# Nanobody variants against a Streptomyces Fic toxin

How does a nanobody hold a surface where greasy side chains sit among charged and polar groups? Covering the greasy parts sheds water favourably, but each polar group buried alongside them needs a new partner. That is the problem posed by this site on the toxin component of a Streptomyces Fic family toxin-antitoxin system.

Target: MELPQLLTVAETLPRDPQIDDLGILTAACDRAFAVALEREVYPTLRYKAAALLEQLARHDALEHSNLQFAWLAVCEFARLNGYRLDAEPKDARDLVVGIRAYEVDVRDAARAISSWWEPVG

Starting nanobody: QLQLVETGGGLVKPGGSLRLSCVVSGFDVIIYYMAWVRQAPGKELEWVSSINSFDEDTYYEDSVKGRFTISTDNAKNTLYLQMSSLKPEDTAVYYCARATGRPNDYDYWGQGTQVTVSS

Folding the sequences together gives this model.
């Protein structure tokens, strides 16, 4: 997932939130695909999704709707890779809220995402 | 079938209170912007309030701020509008609606509920 795809997700949001900080969007993409010490920091698609979600949930890139944006971005990430997230809306929100509150870390998020991770078809 | 059903309207004296309810089926209110929109007799539709339950963001038209409270009960898939300090100018048919990504654009509507504020 790249910056243009995140911008497309933001454009779907009602009340057209202004993008307050493009650097947060760029950082979220860079985190998900980070390489350190010649290894991918997040080695699976589900871990990359969790890293993306954590970054966008904890840092407000948009004027409003940042939590919904974070969830929609992860849904789009899964879709681009041939998957969908089969989560009940309440559980999805509880995950994102928990991440923002620093009650859920990237490993817990990856576990939750993995439980909802389904091939499209 | 997508369905939005408003209830709770009625006749109330100025200064009174009412709670409107909108029971939603066919989609989850937690993942959409939901709105209350009203139409007074002979007037155009007027946006009243919106809620994004995912972010817990609420928005109000200036004339209702401090008097009206929008909320959801996500377990019951129900949208509410708590109206207090009602004025005659609040008299209207109140509609529950689901917002799209476009300004003042709603793709599903309820049938409306009448609120009448009169002495």
């Amino acid at each position: 997932m790249e910056l243009p795809q995140l911008l497309t997700v933001a454009e779907t949001l009602p009340r057209d939130p202004q993008i307050d900080d493009l650097g947060i969007l760029t950082a979220a993409c860079d985190r998900a695909f980070a390489v350190a010490l010649e290894r991918e920091v997040y080695p699976t698609l589900r871990y990359k999704a969790a890293a993306l979600l954590e970054q966008l949930a904890r840092h407000d890139a948009l004027e409003h709707s940042n939590l919904q944006f974070a969830w929609l971005a992860v849904c789009e990430f899964a879709r681009l890779n041939g998957y969908r997230l089969d989560a009940e809306p309440k559980d999805a929100r509880d995950l994102v809220v928990g991440i923002r509150a620093y009650e859920v870390d990237v490993r817990d998020a990856a576990r939750a995402i993995s439980s909802w991770w389904e091939p499209v078809g | 079938q997508l369905q939005l059903v408003e209830t709770g309207g009625g006749l109330v004296k100025p200064g009174g209170s009412l709670r409107l309810s909108c029971v939603v089926s066919g989609f989850d209110v937690i993942i959409y912007y939901m709105a209350w929109v009203r139409q007074a007799p002979g007037k155009e539709l007027e946006w009243v309030s919106s809620i994004n339950s995912f972010d817990e963001d609420t928005y109000y038209e200036d004339s209702v701020k401090g008097r009206f409270t929008i909320s959801t009960d996500n377990a019951k898939n129900t949208l509410y509008l708590q109206m207090s300090s009602l004025k005659p100018e609040d008299t209207a048919v109140y509609y529950c609606a689901r917002a799209t990504g476009r300004p003042n654009d709603y793709d599903y509507w309820g049938q409306g509920t009448q609120v009448t504020v009169s002495s």

Every structure and every shift in binding here comes from computation, not measurement. Numbering runs sequentially along each chain, with no antibody scheme. Each round changes the parent, the best binder so far, and changed residues always belong to the binder.

1. The starting design has no reliable pose, so what its Y32 in CDR1 and D57 in CDR2 touch is unknown. Is Y32→R with D57→S harmful or helpful? Prediction: Harmful, apparently. The pair makes the binder more positive, but no dependable pose emerges, and neither change can be blamed alone.

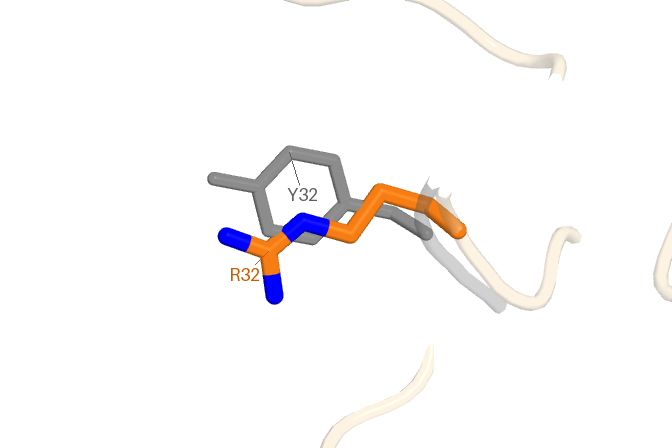
Y32→R, with no target residue near enough to draw; close-ups show the old side chain gray, the new one orange and target residues blue. The close-ups each come from a single predicted structure, whose polar contacts are dashed; only those that persist from model to model count as bonds in the text.

2. F54→R swaps a CDR2 aromatic ring, its partners unknown, for a flexible cation. Is that bad news for binding? Prediction: Yes, binding suffers. Losing a hydrophobic surface may be the cost, though the model is too uncertain to show it.

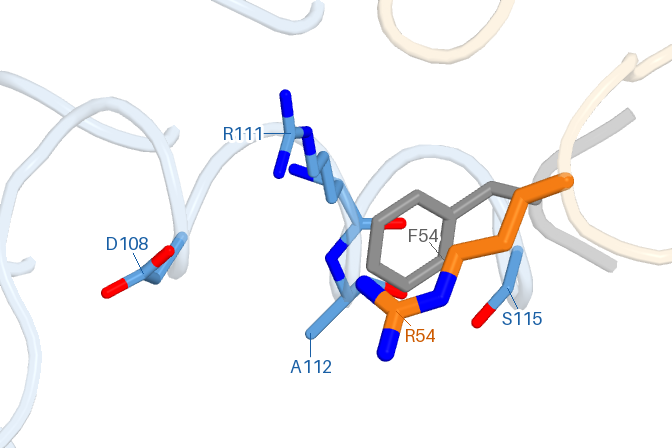
F54→R near target D108, R111, A112 and S115, with the parent laid onto the variant's pose.

3. Would D55→G, at a CDR2 position with no assignable contacts, hurt the binder's grip? Prediction: Yes, it would weaken binding. Glycine removes a carboxylate and loosens the backbone, and either could matter.

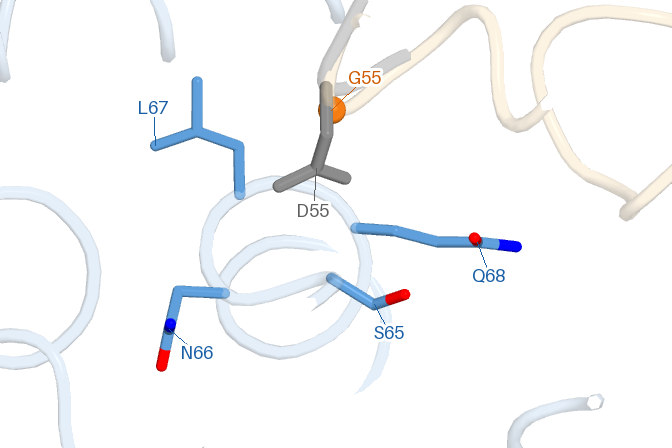
D55→G beside target S65, N66, L67 and Q68.

4. N52→S shortens a polar CDR2 side chain whose place on the target is unsettled. Is this a favourable change? Prediction: No, unfavourable. Serine may fall short of hydrogen bonds that an amide can reach, but no trustworthy pose confirms this.

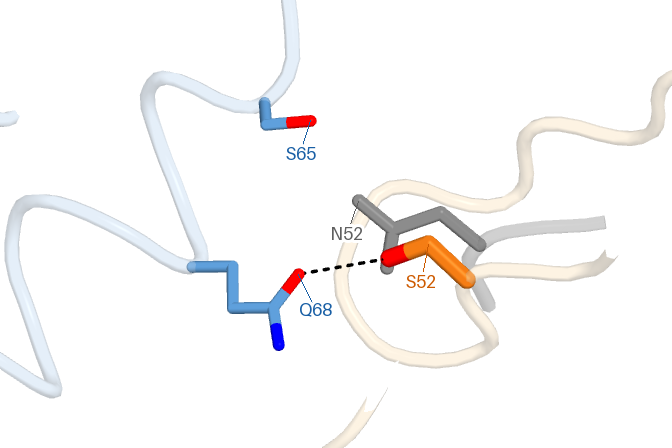
N52→S beside target S65 and Q68.

5. Suppose Y59→D replaces a CDR2 ring, its contacts undetermined, with a small acid. Does the nanobody become a poorer binder? Prediction: Yes, a poorer one. The pose stays uncertain, leaving both lost aromatic surface and added negative charge as possible causes.

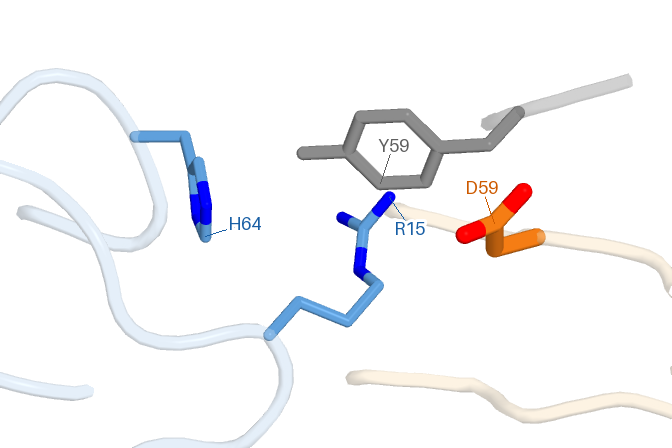
Y59→D beside target R15 and H64.

6. The binder's S53, also in CDR2, has no known partner. If S53→N were made, would binding suffer? Prediction: Yes, it would. A larger side chain might fit the loop less well, though there are no reliable contacts to judge by.

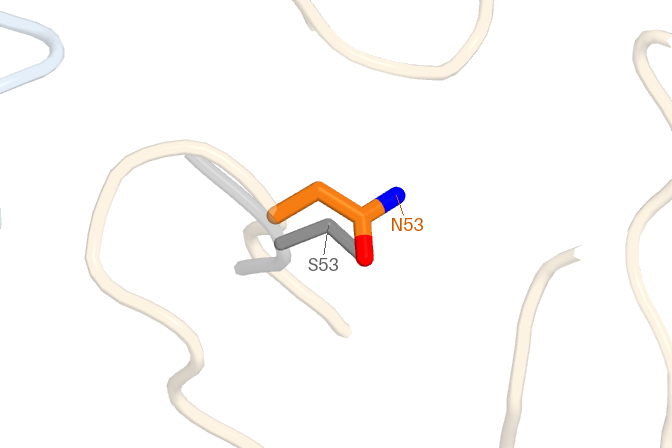
S53→N, with no target residue near enough to draw.

7. Neither S50 nor F54 of the binder can be placed against the target. Is S50→G with F54→Y harmful or helpful? Prediction: Harmful, apparently. One change makes CDR2 more flexible and the other adds a hydroxyl to its ring, and their effects cannot be separated.

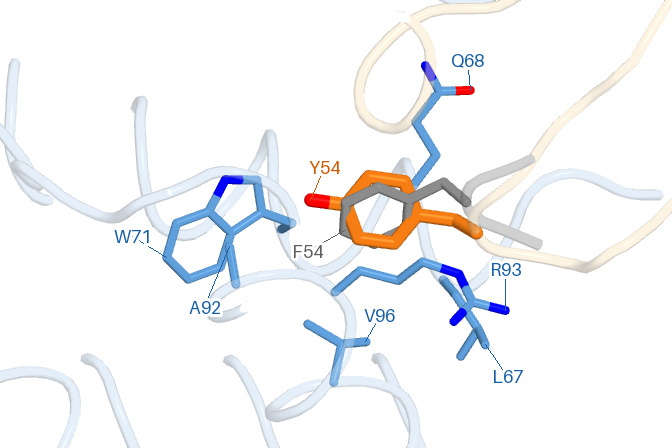
F54→Y among target L67, Q68, W71, A92, R93 and V96.

8. D55→E lengthens an acid whose partners are unresolved. Is that bad news for binding? Prediction: Yes, binding suffers, and the starting design remains the parent. Since the charge is unchanged, side-chain length probably matters, although this variant also lacks a credible pose.

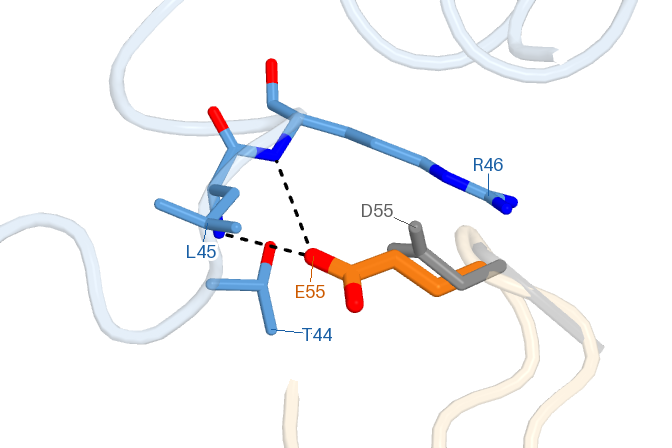
D55→E near target T44, L45 and R46, with the parent laid onto the variant's pose.

9. D28→S trades a CDR1 acid with no established contacts for a small neutral residue. Would it hurt the binder's grip? Prediction: No, it would improve it greatly, and this variant becomes the parent. The complex now has a well-defined pose, with binder S28 resting against target P89. A carboxylate is probably costly beside that nonpolar ring and the target's neighbouring E88, though this small contact hardly explains the whole gain.

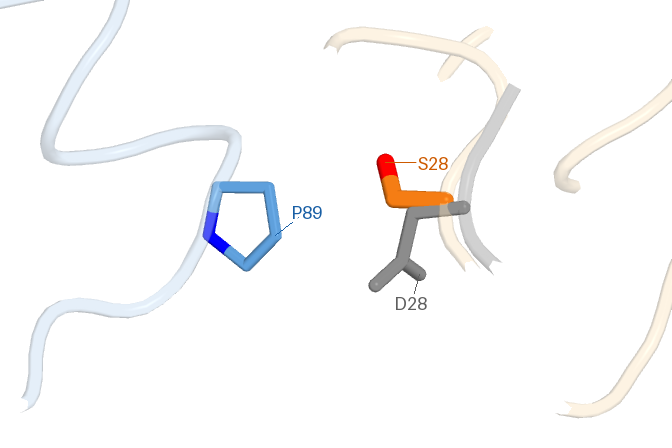
D28→S beside target P89.

10. In CDR1, binder Y33 lies against target P14 and R15 and hydrogen-bonds to target H64 and S65. Is Y33→T a favourable change? Prediction: Yes, favourable, and it is carried forward. T33 keeps the P14 contact, gives up the others and hydrogen-bonds to target Q68. Elsewhere, binder I31 meets target W71, binder N52 settles against Q68, and binder G101 forms a backbone-to-backbone hydrogen bond with target T12. Removing the bulky ring seems to let the surrounding loops sit closer.

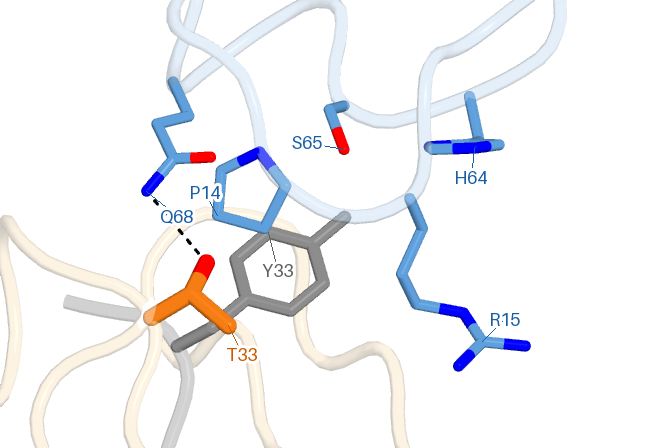
Y33→T among target P14, R15, H64, S65 and Q68.

11. Binder N52 hydrogen-bonds to target S65 and Q68 and leans on the latter. Suppose N52→P were present. Would the nanobody be a poorer binder? Prediction: Yes, a far poorer one. The pose is no longer dependable. Proline cannot make the amide's hydrogen bonds and restricts the backbone, so it may both remove contacts and distort CDR2.

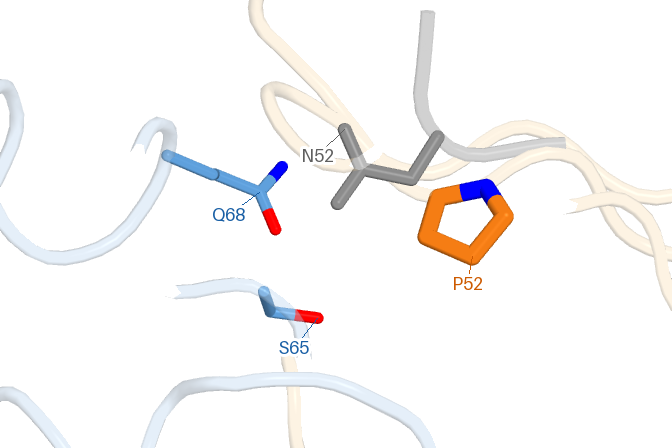
N52→P near target S65 and Q68, with the variant laid onto the parent's pose.

12. Binder I31 touches target W71 and P89 and bonds through its backbone to target Q68, while binder E56 lies along target R93 in a salt bridge. If I31→Y and E56→A were made, would binding suffer? Prediction: Yes, severely. Y31 keeps the old contacts and adds target A92, but A56 only grazes R93. The hydrogen bonds from binder T33 to Q68 and binder G101 to target T12 disappear, as does the packing of binder N52 against Q68. The missing salt bridge, a ring that shifts the loops, or both could be responsible.

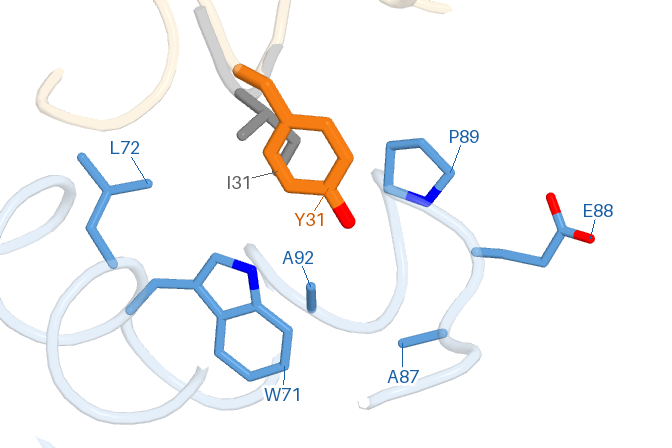
I31→Y among target W71, L72, A87, E88, P89 and A92.

13. Binder S53 hydrogen-bonds to target R93 through its backbone. Is S53→A harmful or helpful? Prediction: Neither, apparently, so the parent keeps serine. Alanine makes the same backbone bond, which suggests that the hydroxyl is dispensable. Given the poorer result with asparagine in round 6, small size may be what counts.

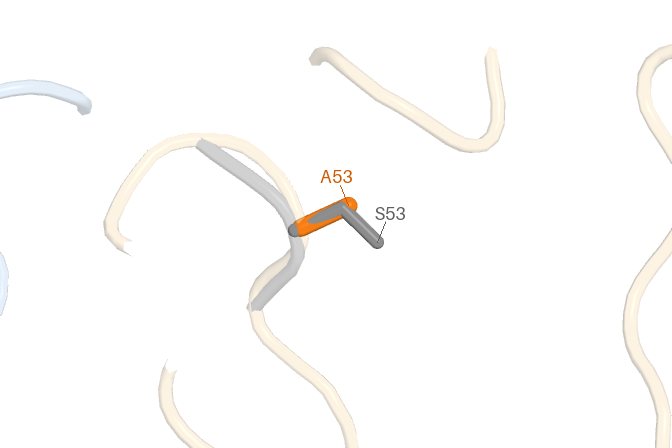
S53→A, with no target residue close enough to show.

14. Binder D55 now nestles against target S65 and L67 and hydrogen-bonds to the target backbone at N66, L67 and Q68. Is D55→E bad news in this parent? Prediction: Yes, binding suffers badly. Glutamate keeps the packing but misses N66. Binder T33 also loses its bond to Q68, and binder N52 loses its bond to S65 and its packing against Q68. Aspartate appears to cap the start of a target helix, where exposed backbone NH groups welcome a negative charge. An extra methylene probably spoils that fit, consistent with round 8.

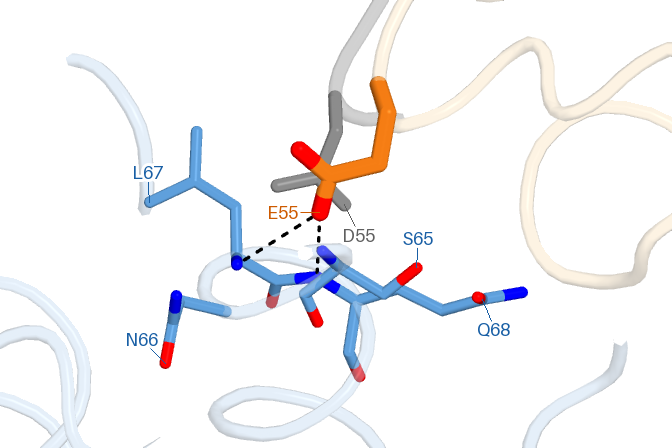
D55→E beside target S65, N66, L67 and Q68.

15. Binder T33 touches target P14 and bonds to target Q68, while binder D55 holds the start of that helix. Would T33→I with D55→V hurt the binder's grip? Prediction: Yes, it would weaken it sharply. No reliable pose remains. Neither new side chain can hydrogen-bond, and valine would leave the helix uncapped, a plausible cause that this pairing does not isolate.

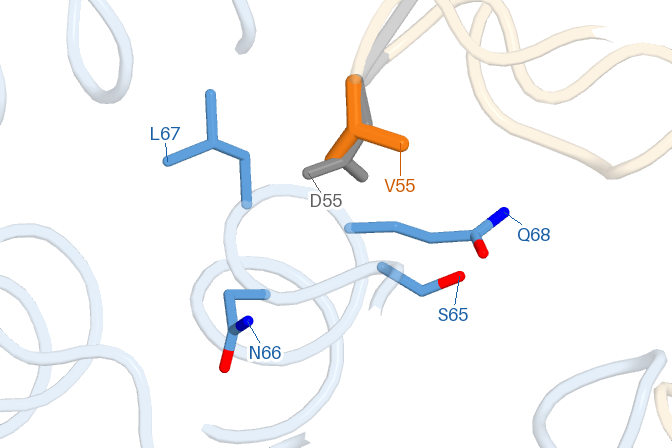
D55→V near target S65, N66, L67 and Q68, with the variant laid onto the parent's pose.

16. Next to the capping D55, binder F54 sits among target L67, Q68, W71, R93 and V96, its backbone bonded to R93. Is F54→N with D55→S favourable? Prediction: No, strongly unfavourable. The binder can no longer be placed with confidence. Asparagine probably fills the largely hydrophobic pocket poorly, and serine lacks aspartate's charge and reach, though the share of each is unknown.

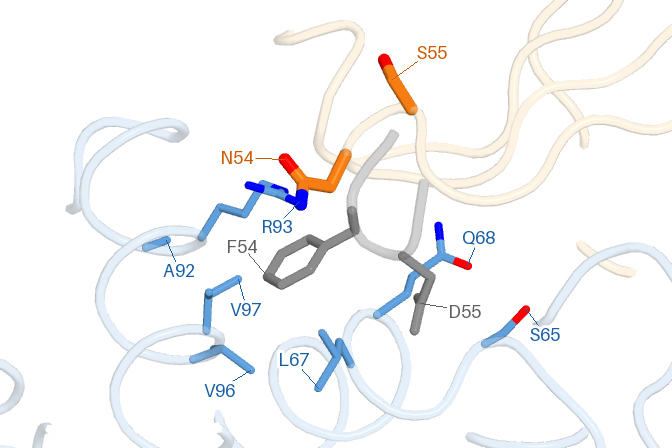
F54→N and D55→S near target S65, L67, Q68, R93 and V96, with the variant laid onto the parent's pose.

17. Binder T33 contacts target P14 and Q68, and binder Y59 lies against target R15. Suppose T33→I and Y59→W were present. Would this be a poorer binder? Prediction: Yes, a much poorer one. I33 touches P14 and R15 but has no bond to Q68, W59 reaches R15 and target H64, and binder D57 gains a bond to the backbone of target S65. Meanwhile, binder I31, N52 and E56 lose their packing against target W71, Q68 and R93, respectively. Added bulk near R15 may tilt the binder away from the rest of the site.

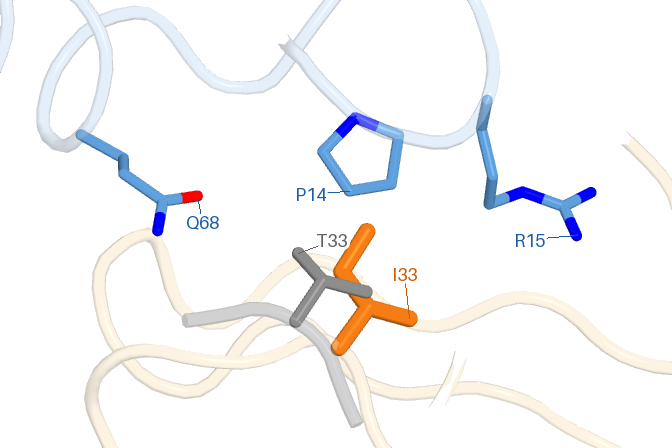
T33→I beside target P14, R15 and Q68.

18. Binder I30 rests on target P89 and R93, and binder I31 on target W71 and P89, its backbone bonded to target Q68. If I30→L and I31→M were made, would binding suffer? Prediction: No, it would improve, and both changes join the parent. L30 keeps the same partners, while M31 retains P89 and the backbone bond but leaves W71. Binder T33 and N52 lose their contacts with Q68, so the contacts do not explain the gain. Replacing two β-branched residues may let CDR1 relax, but neither change can be credited alone.

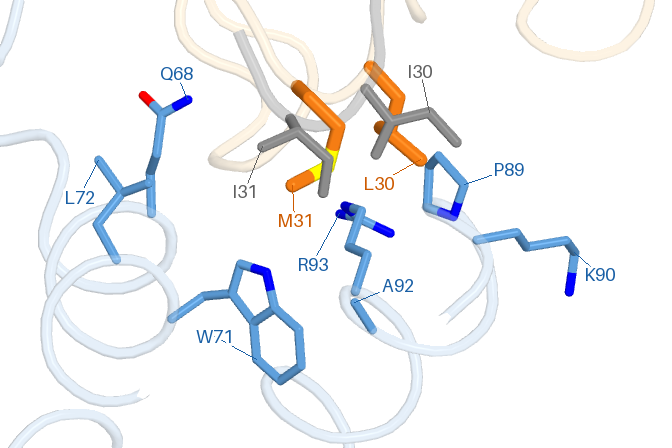
I30→L and I31→M among target Q68, W71, P89, K90, A92 and R93.

19. Binder F54 occupies the pocket beside target W71, and binder D55 bonds to the target backbone from N66 to Q68. Is F54→W with D55→W harmful or helpful? Prediction: Very harmful, apparently. The pose becomes unreliable. Two adjacent indoles probably overfill the space, and tryptophan cannot accept the hydrogen bonds that aspartate does.

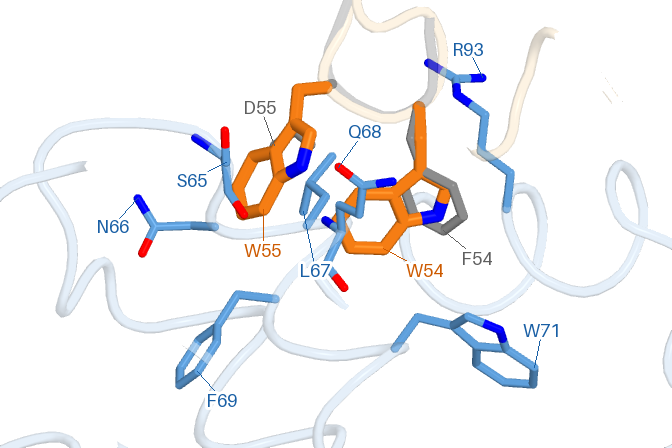
F54→W and D55→W near target S65, N66, L67, Q68, W71 and R93, with the variant laid onto the parent's pose.

The best design overall comes from round 18. It carries D28→S, I30→L, I31→M and Y33→T, and is predicted to bind far better than the start, with a well-defined interface.

Final nanobody: QLQLVETGGGLVKPGGSLRLSCVVSGFSVLMYTMAWVRQAPGKELEWVSSINSFDEDTYYEDSVKGRFTISTDNAKNTLYLQMSSLKPEDTAVYYCARATGRPNDYDYWGQGTQVTVSS

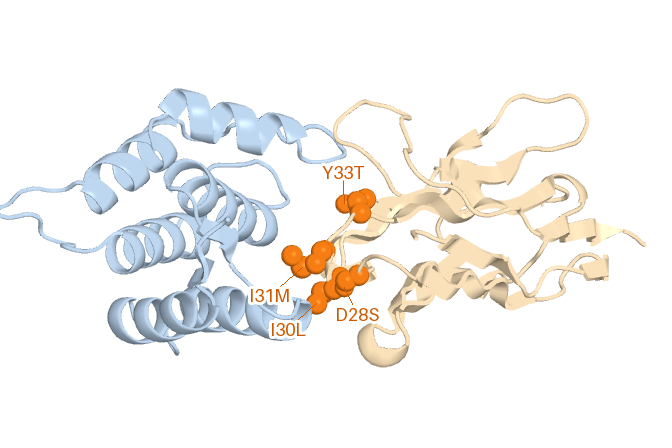
The whole final complex, with the target pale blue, the binder pale orange and side chains that differ from the start as orange spheres.

What does this target want from a binder? The predictions favour a CDR2 with phenylalanine at 54, filling the pocket of target L67, Q68, W71, R93 and V96, and aspartate at 55, meeting the target backbone from N66 to Q68. Around them, binder N52 offers an amide to target S65, a small residue at 53 bonds through its backbone to target R93, and binder E56 pairs with that same arginine.

In CDR1, they favour a small neutral residue at 28 and leucine and methionine at 30 and 31, all against target P89, with a compact threonine at 33 against target P14. Binder Y59 and W47 cover target R15 and binder A99 touches P14, although W47 and A99 are never varied.

The predictions disfavour aspartate at binder positions 28 and 59, serine or proline at 52, arginine at 54 and added bulk at 33 or 53. Every variant that replaces binder D55 is predicted to bind less well, even with the charge preserved, which suggests that exact reach matters as much as the right chemical group.